Substitutions in a Minibinder for ElaA

The target is the ElaA protein from Actinomycetes, possibly a single domain of it: MPLTIETRTADTITAAELYPLLRLRVDVFVVEQTCPYPDLDGRDLLPDTLQVWAHEDGEVLGCIRVLGAGTPEPAIGRVATAGPARGRGVAAALIERGIELCGPDATIHLHAQAHLEGWYGRFGFERAGADYDEDGIPHVPMTRVPRTARG

The starting binder, our first parent sequence, is: QEIDLDDYSLEEVADVFRYGMYEYIIKRAKDPEYKRRLERRYRRLRRKVMRRYRPLYDYAFRDF

Here is the predicted structure of the unmutated complex.
């Protein structure tokens, strides 16, 4: 099945592209998970923020956000998948694309829901600190070090 | 009635969703003091959205 992944900066994304991404994030984080508070934090339109999403024929299936792309220590977050699209590898494809976009020399930061720690481990992320509570949902800070940092 | 997203800036779209998120949380908050604190924090955003972006807000959150 043709899964298409798009990448946009604040300078290249259109309102028609941004609207369904923010809709998906509200539906997943605010409505479904009831953990809304830091989601729309004012960083979506920063110059080094990438909006990355997967779609089929214009229908958004999932998204991520990359903060600080092109810098030494970017962050991947806002990982959301539409309910009907789950179980199809959409999130995995988006995470792999986000890692690629950060570049081979980046140390990538991520804050995972604690139950997904093992899942993110498959992409090379490792726990970087103690669990913490985010609006009633346990989270763990994680870091993916570049392969070249293994000196 | 119908919304043309080309008529809105990226910032206006983001403001509408940020406000809609807060409205959803506030509507469901059980603690009156927490609810009132949230309402105070976002008063300027609420006024901006309701004065300038009401049609987009209504379109996005019609069923909320």
């Amino acid at each position: 099945m043709p899964l298409t992944i798009e990448t946009r900066t604040a300078d290249t994304i259109t309102a028609a592209e941004l609207y369904p991404l923010l809709r998906l994030r509200v539906d997943v984080f605010v409505v479904e998970q009831t953990c809304p508070y830091p989601d729309l934090d004012g960083r979506d339109l920063l110059p080094d923020t990438l909006q990355v999403w997967a779609h089929e024929d214009g229908e958004v299936l999932g998204c991520i956000r990359v903060l600080g792309a092109g810098t030494p220590e970017p962050a991947i977050g806002r990982v959301a998948t539409a309910g009907p699209a789950r179980g199809r590898g959409v999130a995995a494809a988006l995470i792999e694309r986000g890692i690629e976009l950060c570049g081979p020399d980046a140390t990538i930061h991520l804050h995972a829901q604690a139950h997904l720690e093992g899942w993110y481990g498959r992409f090379g992320f490792e726990r970087a600190g103690a669990d913490y509570d985010e609006d009633g949902i346990p989270h763990v800070p994680m870091t993916r070090v570049p392969r070249t940092a293994r000196g | 009635q119908e919304i043309d997203l080309d008529d809105y800036s990226l910032e206006e779209v983001a403001d509408v969703f940020r406000y809609g998120m807060y409205e959803y949380i506030i509507k469901r908050a059980k603690d009156p003091e927490y609810k009132r604190r949230l309402e105070r924090r976002y008063r300027r955003l609420r006024r901006k959205v309701m004065r300038r972006y009401r049609p987009l807000y209504d379109y996005a959150f019609r069923d909320f």

All structures and binding effects described here come from computation, and none has been observed experimentally.

What happens when the binder takes Y8→Q in a loop and L38→D in helix 2? The modelled interaction gets much weaker, and the mutant cannot be placed reliably. Binder Y8 only grazes target A15, whereas L38 rests against target Y37. A charged aspartate beside that ring is a plausible cause, though the pairing prevents firm attribution.

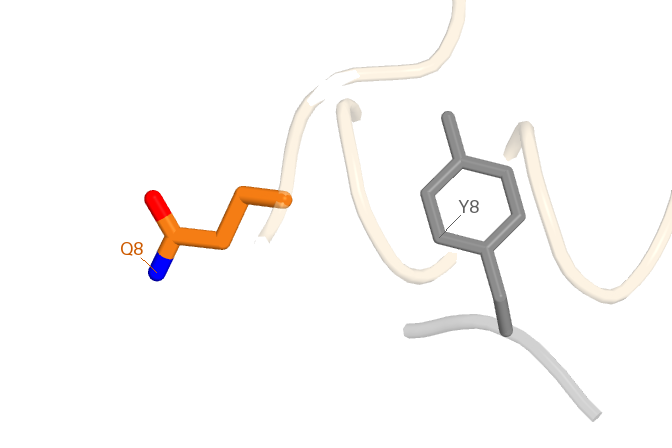
Y8→Q overlaid on the parent's pose, with the old side chain gray and the new one orange; target residues, blue in these close-ups, are too distant to appear. The close-ups each come from a single predicted structure, whose polar contacts are dashed; some don't hold up in repeat predictions, and the text doesn't count them.

How does the binder fare with I25→V in helix 1 and A60→Q in helix 2? It comes out far behind in the prediction. The smaller valine still touches target P36. Q60 hydrogen-bonds to target Y19, but the alanine's backbone bond to target R23 disappears, and binder V13, Y24 and F64 lose nonpolar contacts. The disturbance seems to spread well beyond the substituted positions.

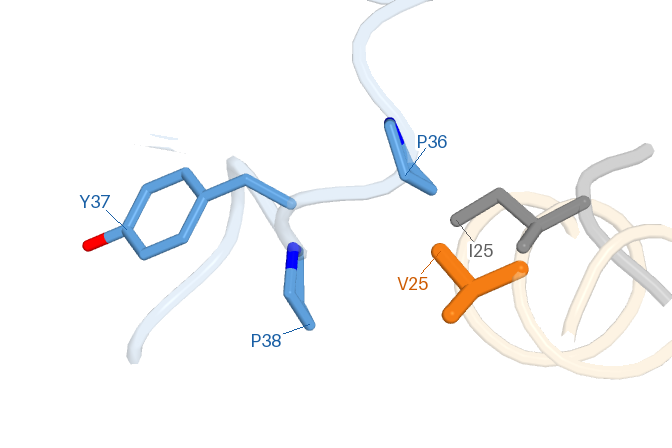
I25→V beside target P36, Y37 and P38.

What do F17→W and M21→E, both in helix 1, do? The modelled interaction gets stronger. Tryptophan keeps the phenylalanine's contacts with target Y19, L22 and R23, reaches L40, and hydrogen-bonds to the backbone of Y19. Glutamate preserves the methionine's contacts with target V30 and L40, adds V26, P38 and D39, and bonds to the backbone of D39 and L40. Loop NH groups can satisfy a carboxylate, which may explain why one fits beside an aspartate. Both substitutions enter the parent sequence and share the credit.

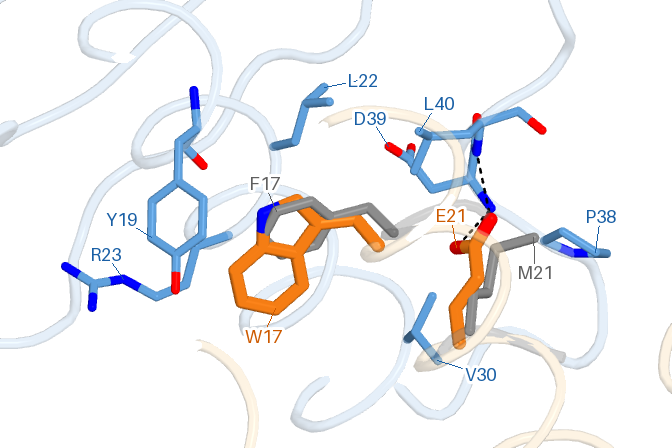
F17→W and M21→E among target Y19, L22, R23, V30, P38, D39 and L40.

What follows from S9→T, in a binder loop, together with I25→Q? The pair is computed to be strongly unfavorable. Neither residue at position 9 has a lasting target contact. Q25 bonds to the backbone of target C35 and Y37 but gives up the isoleucine's contact with V30, while binder W17 loses its hydrogen bond. New polar bonds apparently do not repay the loss of a hydrophobic side chain here.

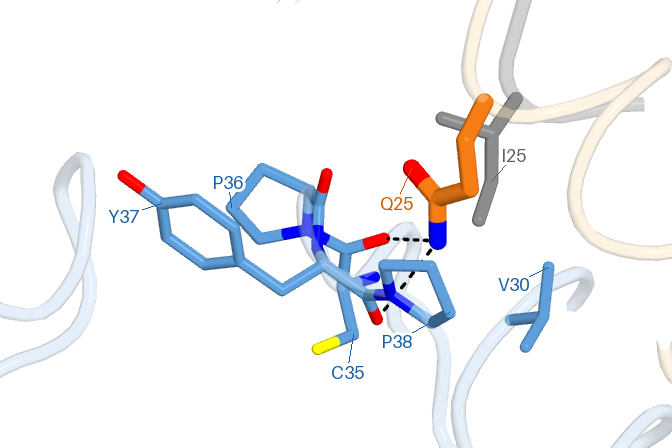
I25→Q with target V30, C35, P36, Y37 and P38.

Where do L10→K and R18→E in helix 1 leave the design? The predicted interaction is about unchanged, so the parent sequence stays. Binder L10 lies against target I13, T14, A15, L18 and L45. Lysine retains I13 and L45, presumably through its long hydrocarbon stem, and bonds to the backbone of target A10 and I13. Binder E18 sits closer against target L40 than the arginine did, but W17 loses its contact with L40 and its hydrogen bond. Gains and losses may cancel.

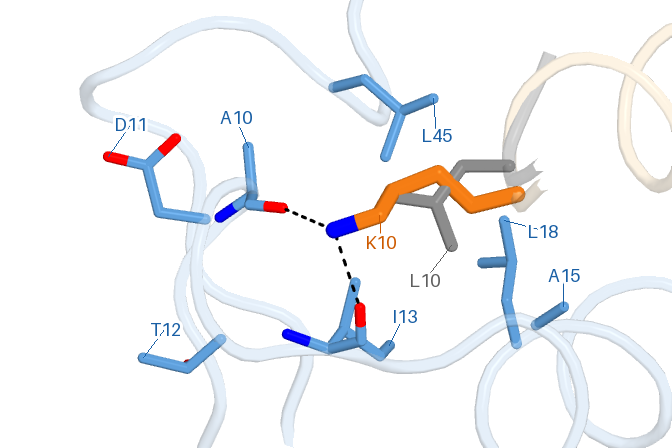
L10→K near target A10, I13, A15, L18 and L45.

What if helix 1 carries E11→F and R18→I? The mutant is greatly inferior by the score and has no dependable placement. In the parent, binder E11 touches target L45 and R18 just brushes target L40. Those leucines might seem to invite hydrophobic partners, but the binder's charged residues may be better suited to positions that probably remain partly exposed to water.

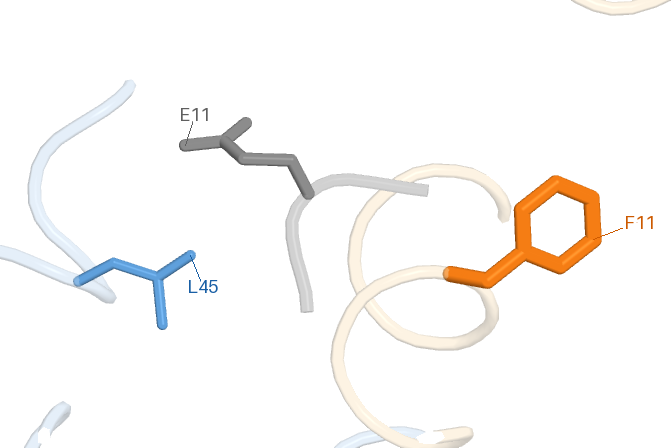
E11→F overlaid on the parent's pose, next to target L45.

How does R18→E do alongside L56→Y in helix 2? The prediction puts this mutant far behind, without settling on a bound arrangement. Binder L56 normally lies against target Y19. Since R18→E was tolerated alongside L10→K, suspicion falls on the tyrosine, whose ring may be too bulky for that space.

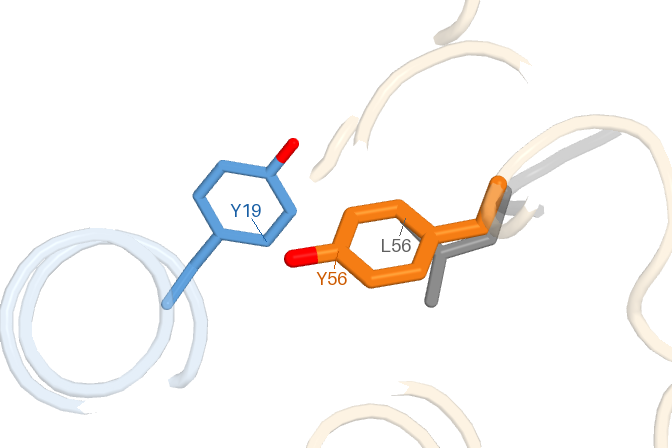
L56→Y overlaid on the parent's pose, next to target Y19.

What is the effect of W17→E with I25→Y? The modelled interaction becomes far weaker, and the binder's position is uncertain. Glutamate removes the large ring that covered target Y19, L22, R23 and L40, while tyrosine adds bulk where isoleucine met target V30 and P36 through P38. Either could be responsible.

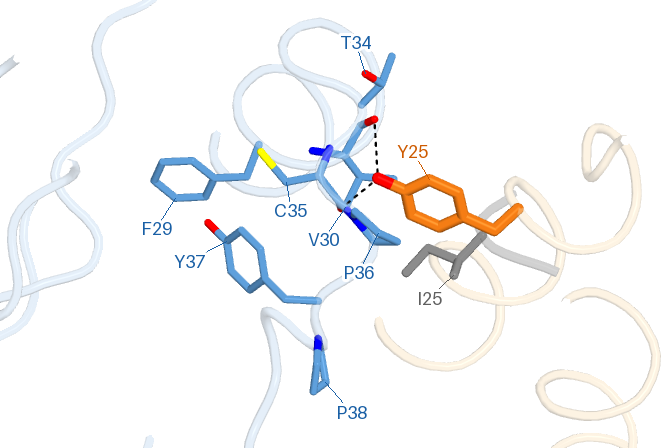
I25→Y with target F29, V30 and the stretch from T34 to P38.

What about I25→L combined with A60→R? This mutant comes out ahead in the prediction. Leucine touches the same target residues as isoleucine: V30, P36, Y37 and P38. Nearby, binder R28 gains bonds to the backbone of target V30 and C35, so moving the branch point outward may let helix 1 seat better. R60 replaces the alanine's nonpolar contact with target Y19 by a hydrogen bond from the binder backbone, and binder L56 gains a similar bond. The contacts give no direct role to the R60 side chain. Both substitutions are carried into the parent sequence.

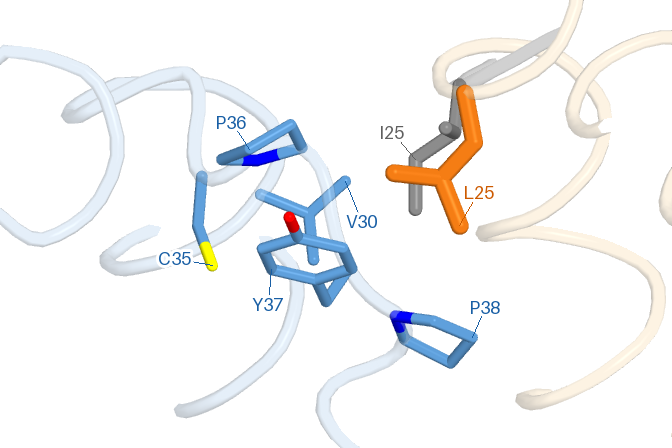
I25→L against target V30, C35, P36, Y37 and P38.

What results from L10→A with the reversion R60→A? The combination is computed to be unfavorable. Binder A10 keeps only target L45 from the leucine's patch, and A60 returns to nonpolar contact with target Y19. Binder D6 loses its bonds to the backbone of target A15 and A16, and W17 its bond to Y19. A methyl group is probably too small to hold this end of helix 1 in place.

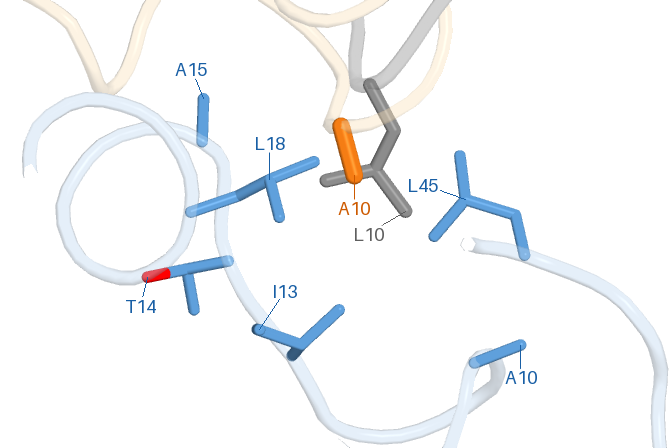
L10→A facing target A10, I13, T14, A15, L18 and L45.

How do E11→Q and R28→M, both in helix 1, compare with the parent? They are markedly inferior by the score. Q11 draws back from target L45. M28 makes no persistent target contact, whereas arginine touched target T34 and bonded to the backbone of V30 and C35. Methionine cannot donate hydrogen bonds to those carbonyls, a likely reason for the loss.

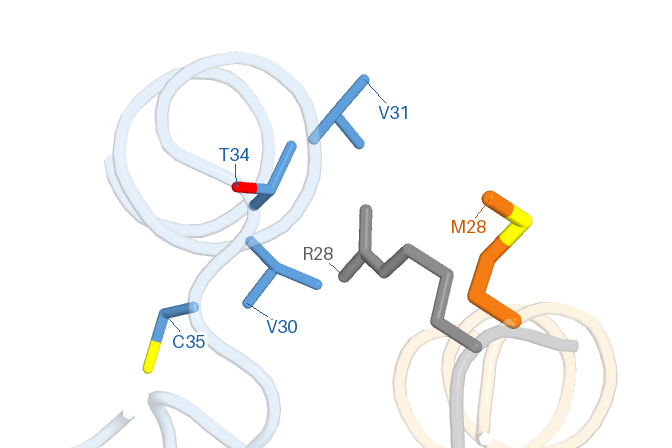
R28→M near target V30, V31, T34 and C35.

And if E11→Q is paired with Y34→L in helix 2? The modelled interaction gets weaker, though less severely than with R28→M. Q11 again only skims target L45. Binder L34 still touches target Y37 but lacks the hydroxyl with which tyrosine bonded to the backbone of target P36. That bond may matter, although the glutamine's share is unknown.

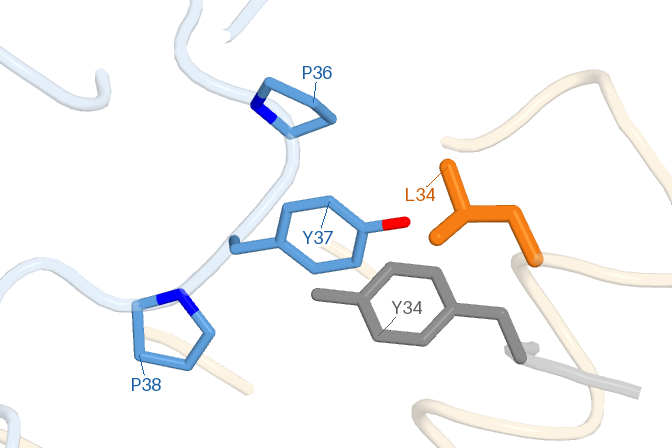
Y34→L beside target P36, Y37 and P38.

What do the isomer swaps L25→I and L56→I bring? The mutant falls far behind in the prediction. The binder shifts, and although I25 keeps the leucine's partners, I56 loses steady contact with target Y19. Binder V13 also leaves target A15 and L18. Earlier parents accommodated I25, so position 56 is the likelier source of so large a drop, perhaps because branching near the backbone fits poorly there.

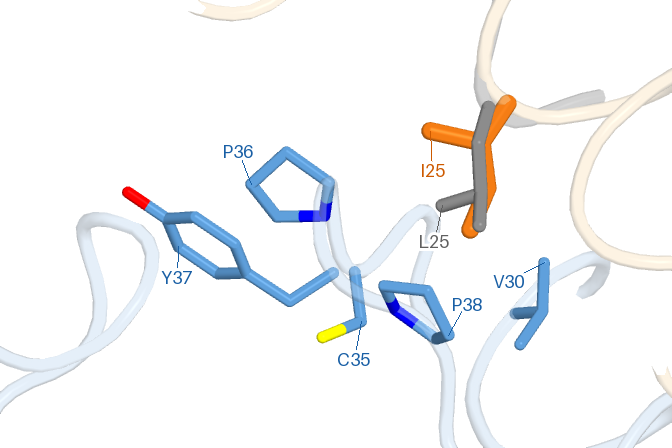
L25→I with target V30, C35, P36, Y37 and P38.

What happens when L10→A accompanies E11→Q? The predicted interaction gets weaker. Q11 maintains contact with target L45 this time, but binder A10 again lets go of target I13, T14, A15 and L18. The hydrogen bonds from binder D6 and W17 vanish as they did with L10→A before, now with R60 intact, which points to the alanine.

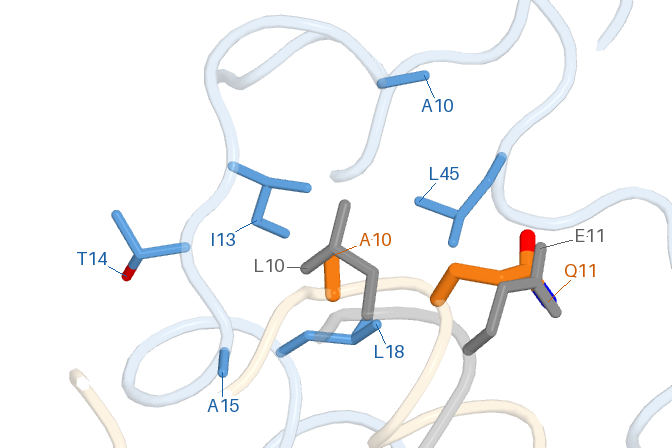
L10→A and E11→Q by target A10, I13, T14, A15, L18 and L45.

How does the binder respond to V13→I in helix 1 and L56→F? The computed effect is very unfavorable. Binder I13 still meets target A15, L18 and Y19, and F56 still meets Y19. However, the backbone bonds from binder positions 56 and 60 to Y19 are lost, as are the bonds from D6. Enlarging both neighbors of this tyrosine may push the surfaces apart.

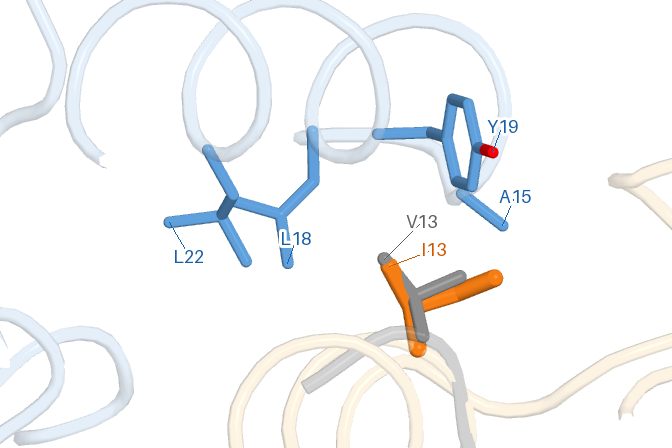
V13→I among target A15, L18, Y19 and L22.

What does L10→I with L25→Y give? The modelled interaction weakens greatly. Binder I10 exchanges target A15 for target A10, and Y25 keeps the leucine's contacts while adding bonds to the backbone of target C35 and Y37. Yet binder D6 and W17 lose their hydrogen bonds, and E21 comes close to the like charge of target D39. Local gains may come at the expense of the whole helix's fit.

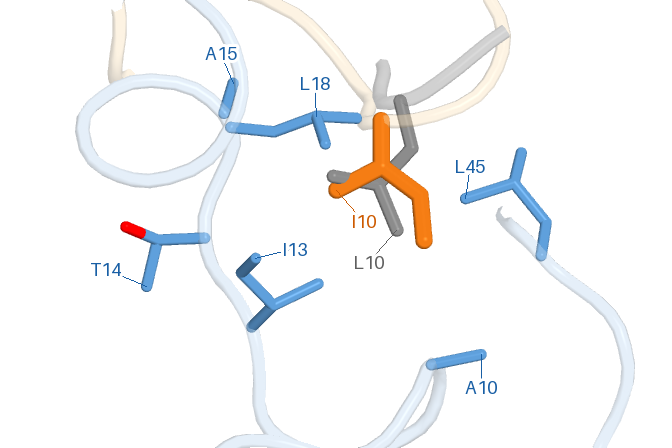
L10→I facing target A10, I13, T14, A15, L18 and L45.

How do W17→M and L25→F perform together? The mutant is inferior by the score. Methionine keeps much of the tryptophan's patch but loses target V26 and the bond to the backbone of Y19. F25 has the same partners as leucine, while binder E21 and R28 lose their hold on target V30. The ring at position 25 may crowd these neighbors, though the lost indole could matter just as much.

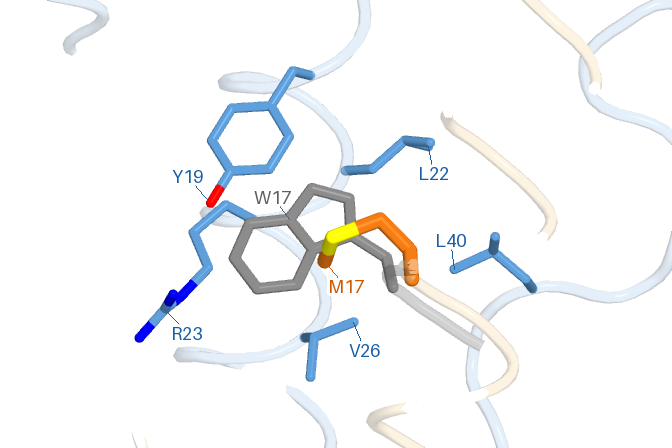
W17→M with target Y19, L22, R23, V26 and L40.

What comes of L10→A together with R28→M? The prediction places it far behind. Binder A10 retains only target L45, and M28 again has no stable partner. A new bond from binder D63 to target Y19 does not compensate. The other L10→A mutants fell less far, and both R28→M mutants fall steeply, supporting an important role for this arginine.

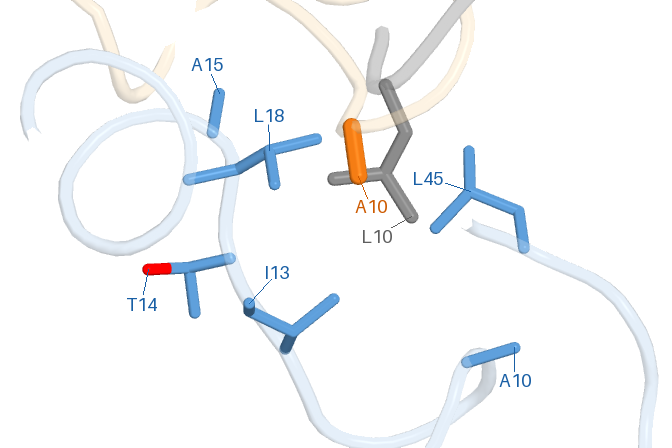
L10→A opposite target A10, I13, T14, A15, L18 and L45.

The best design in the prediction carries F17→W, M21→E, I25→L and A60→R, and has a confidently modelled interface: QEIDLDDYSLEEVADVWRYGEYEYLIKRAKDPEYKRRLERRYRRLRRKVMRRYRPLYDYRFRDF

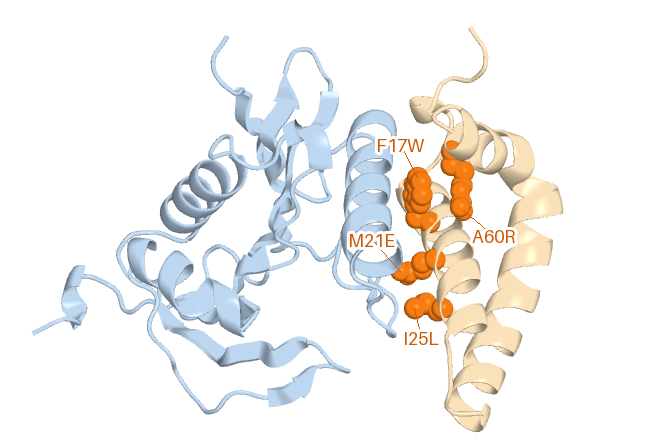
The final complex, with the target pale blue, the binder pale orange and side chains that differ from the start as orange spheres.

The predictions favor a binder that covers this target's hydrophobic patches and hydrogen-bonds to its backbone. In helix 1, they favor a long side chain at position 10 near target I13 and L45, either leucine or possibly lysine. They favor tryptophan at 17 against target Y19, L22 and R23, paired with glutamate at 21 for the backbone of target D39 and L40. Position 25 does best with a medium aliphatic residue, preferably leucine, between target V30 and the P36 to P38 loop, with arginine at 28 reaching the backbone of target V30 and C35.

In helix 2, the favored design has tyrosine at 34 bonding to the backbone of target P36, and leucine at 56 beside target Y19, with arginine at 60 as a less certain contributor. The predictions argue against alanine at 10, polar or aromatic residues at 25, methionine at 28, and rings or isoleucine at 56. Because the substitutions came in pairs, each preference is an inference, but repeatedly a new local hydrogen bond fails to help when established contacts elsewhere give way.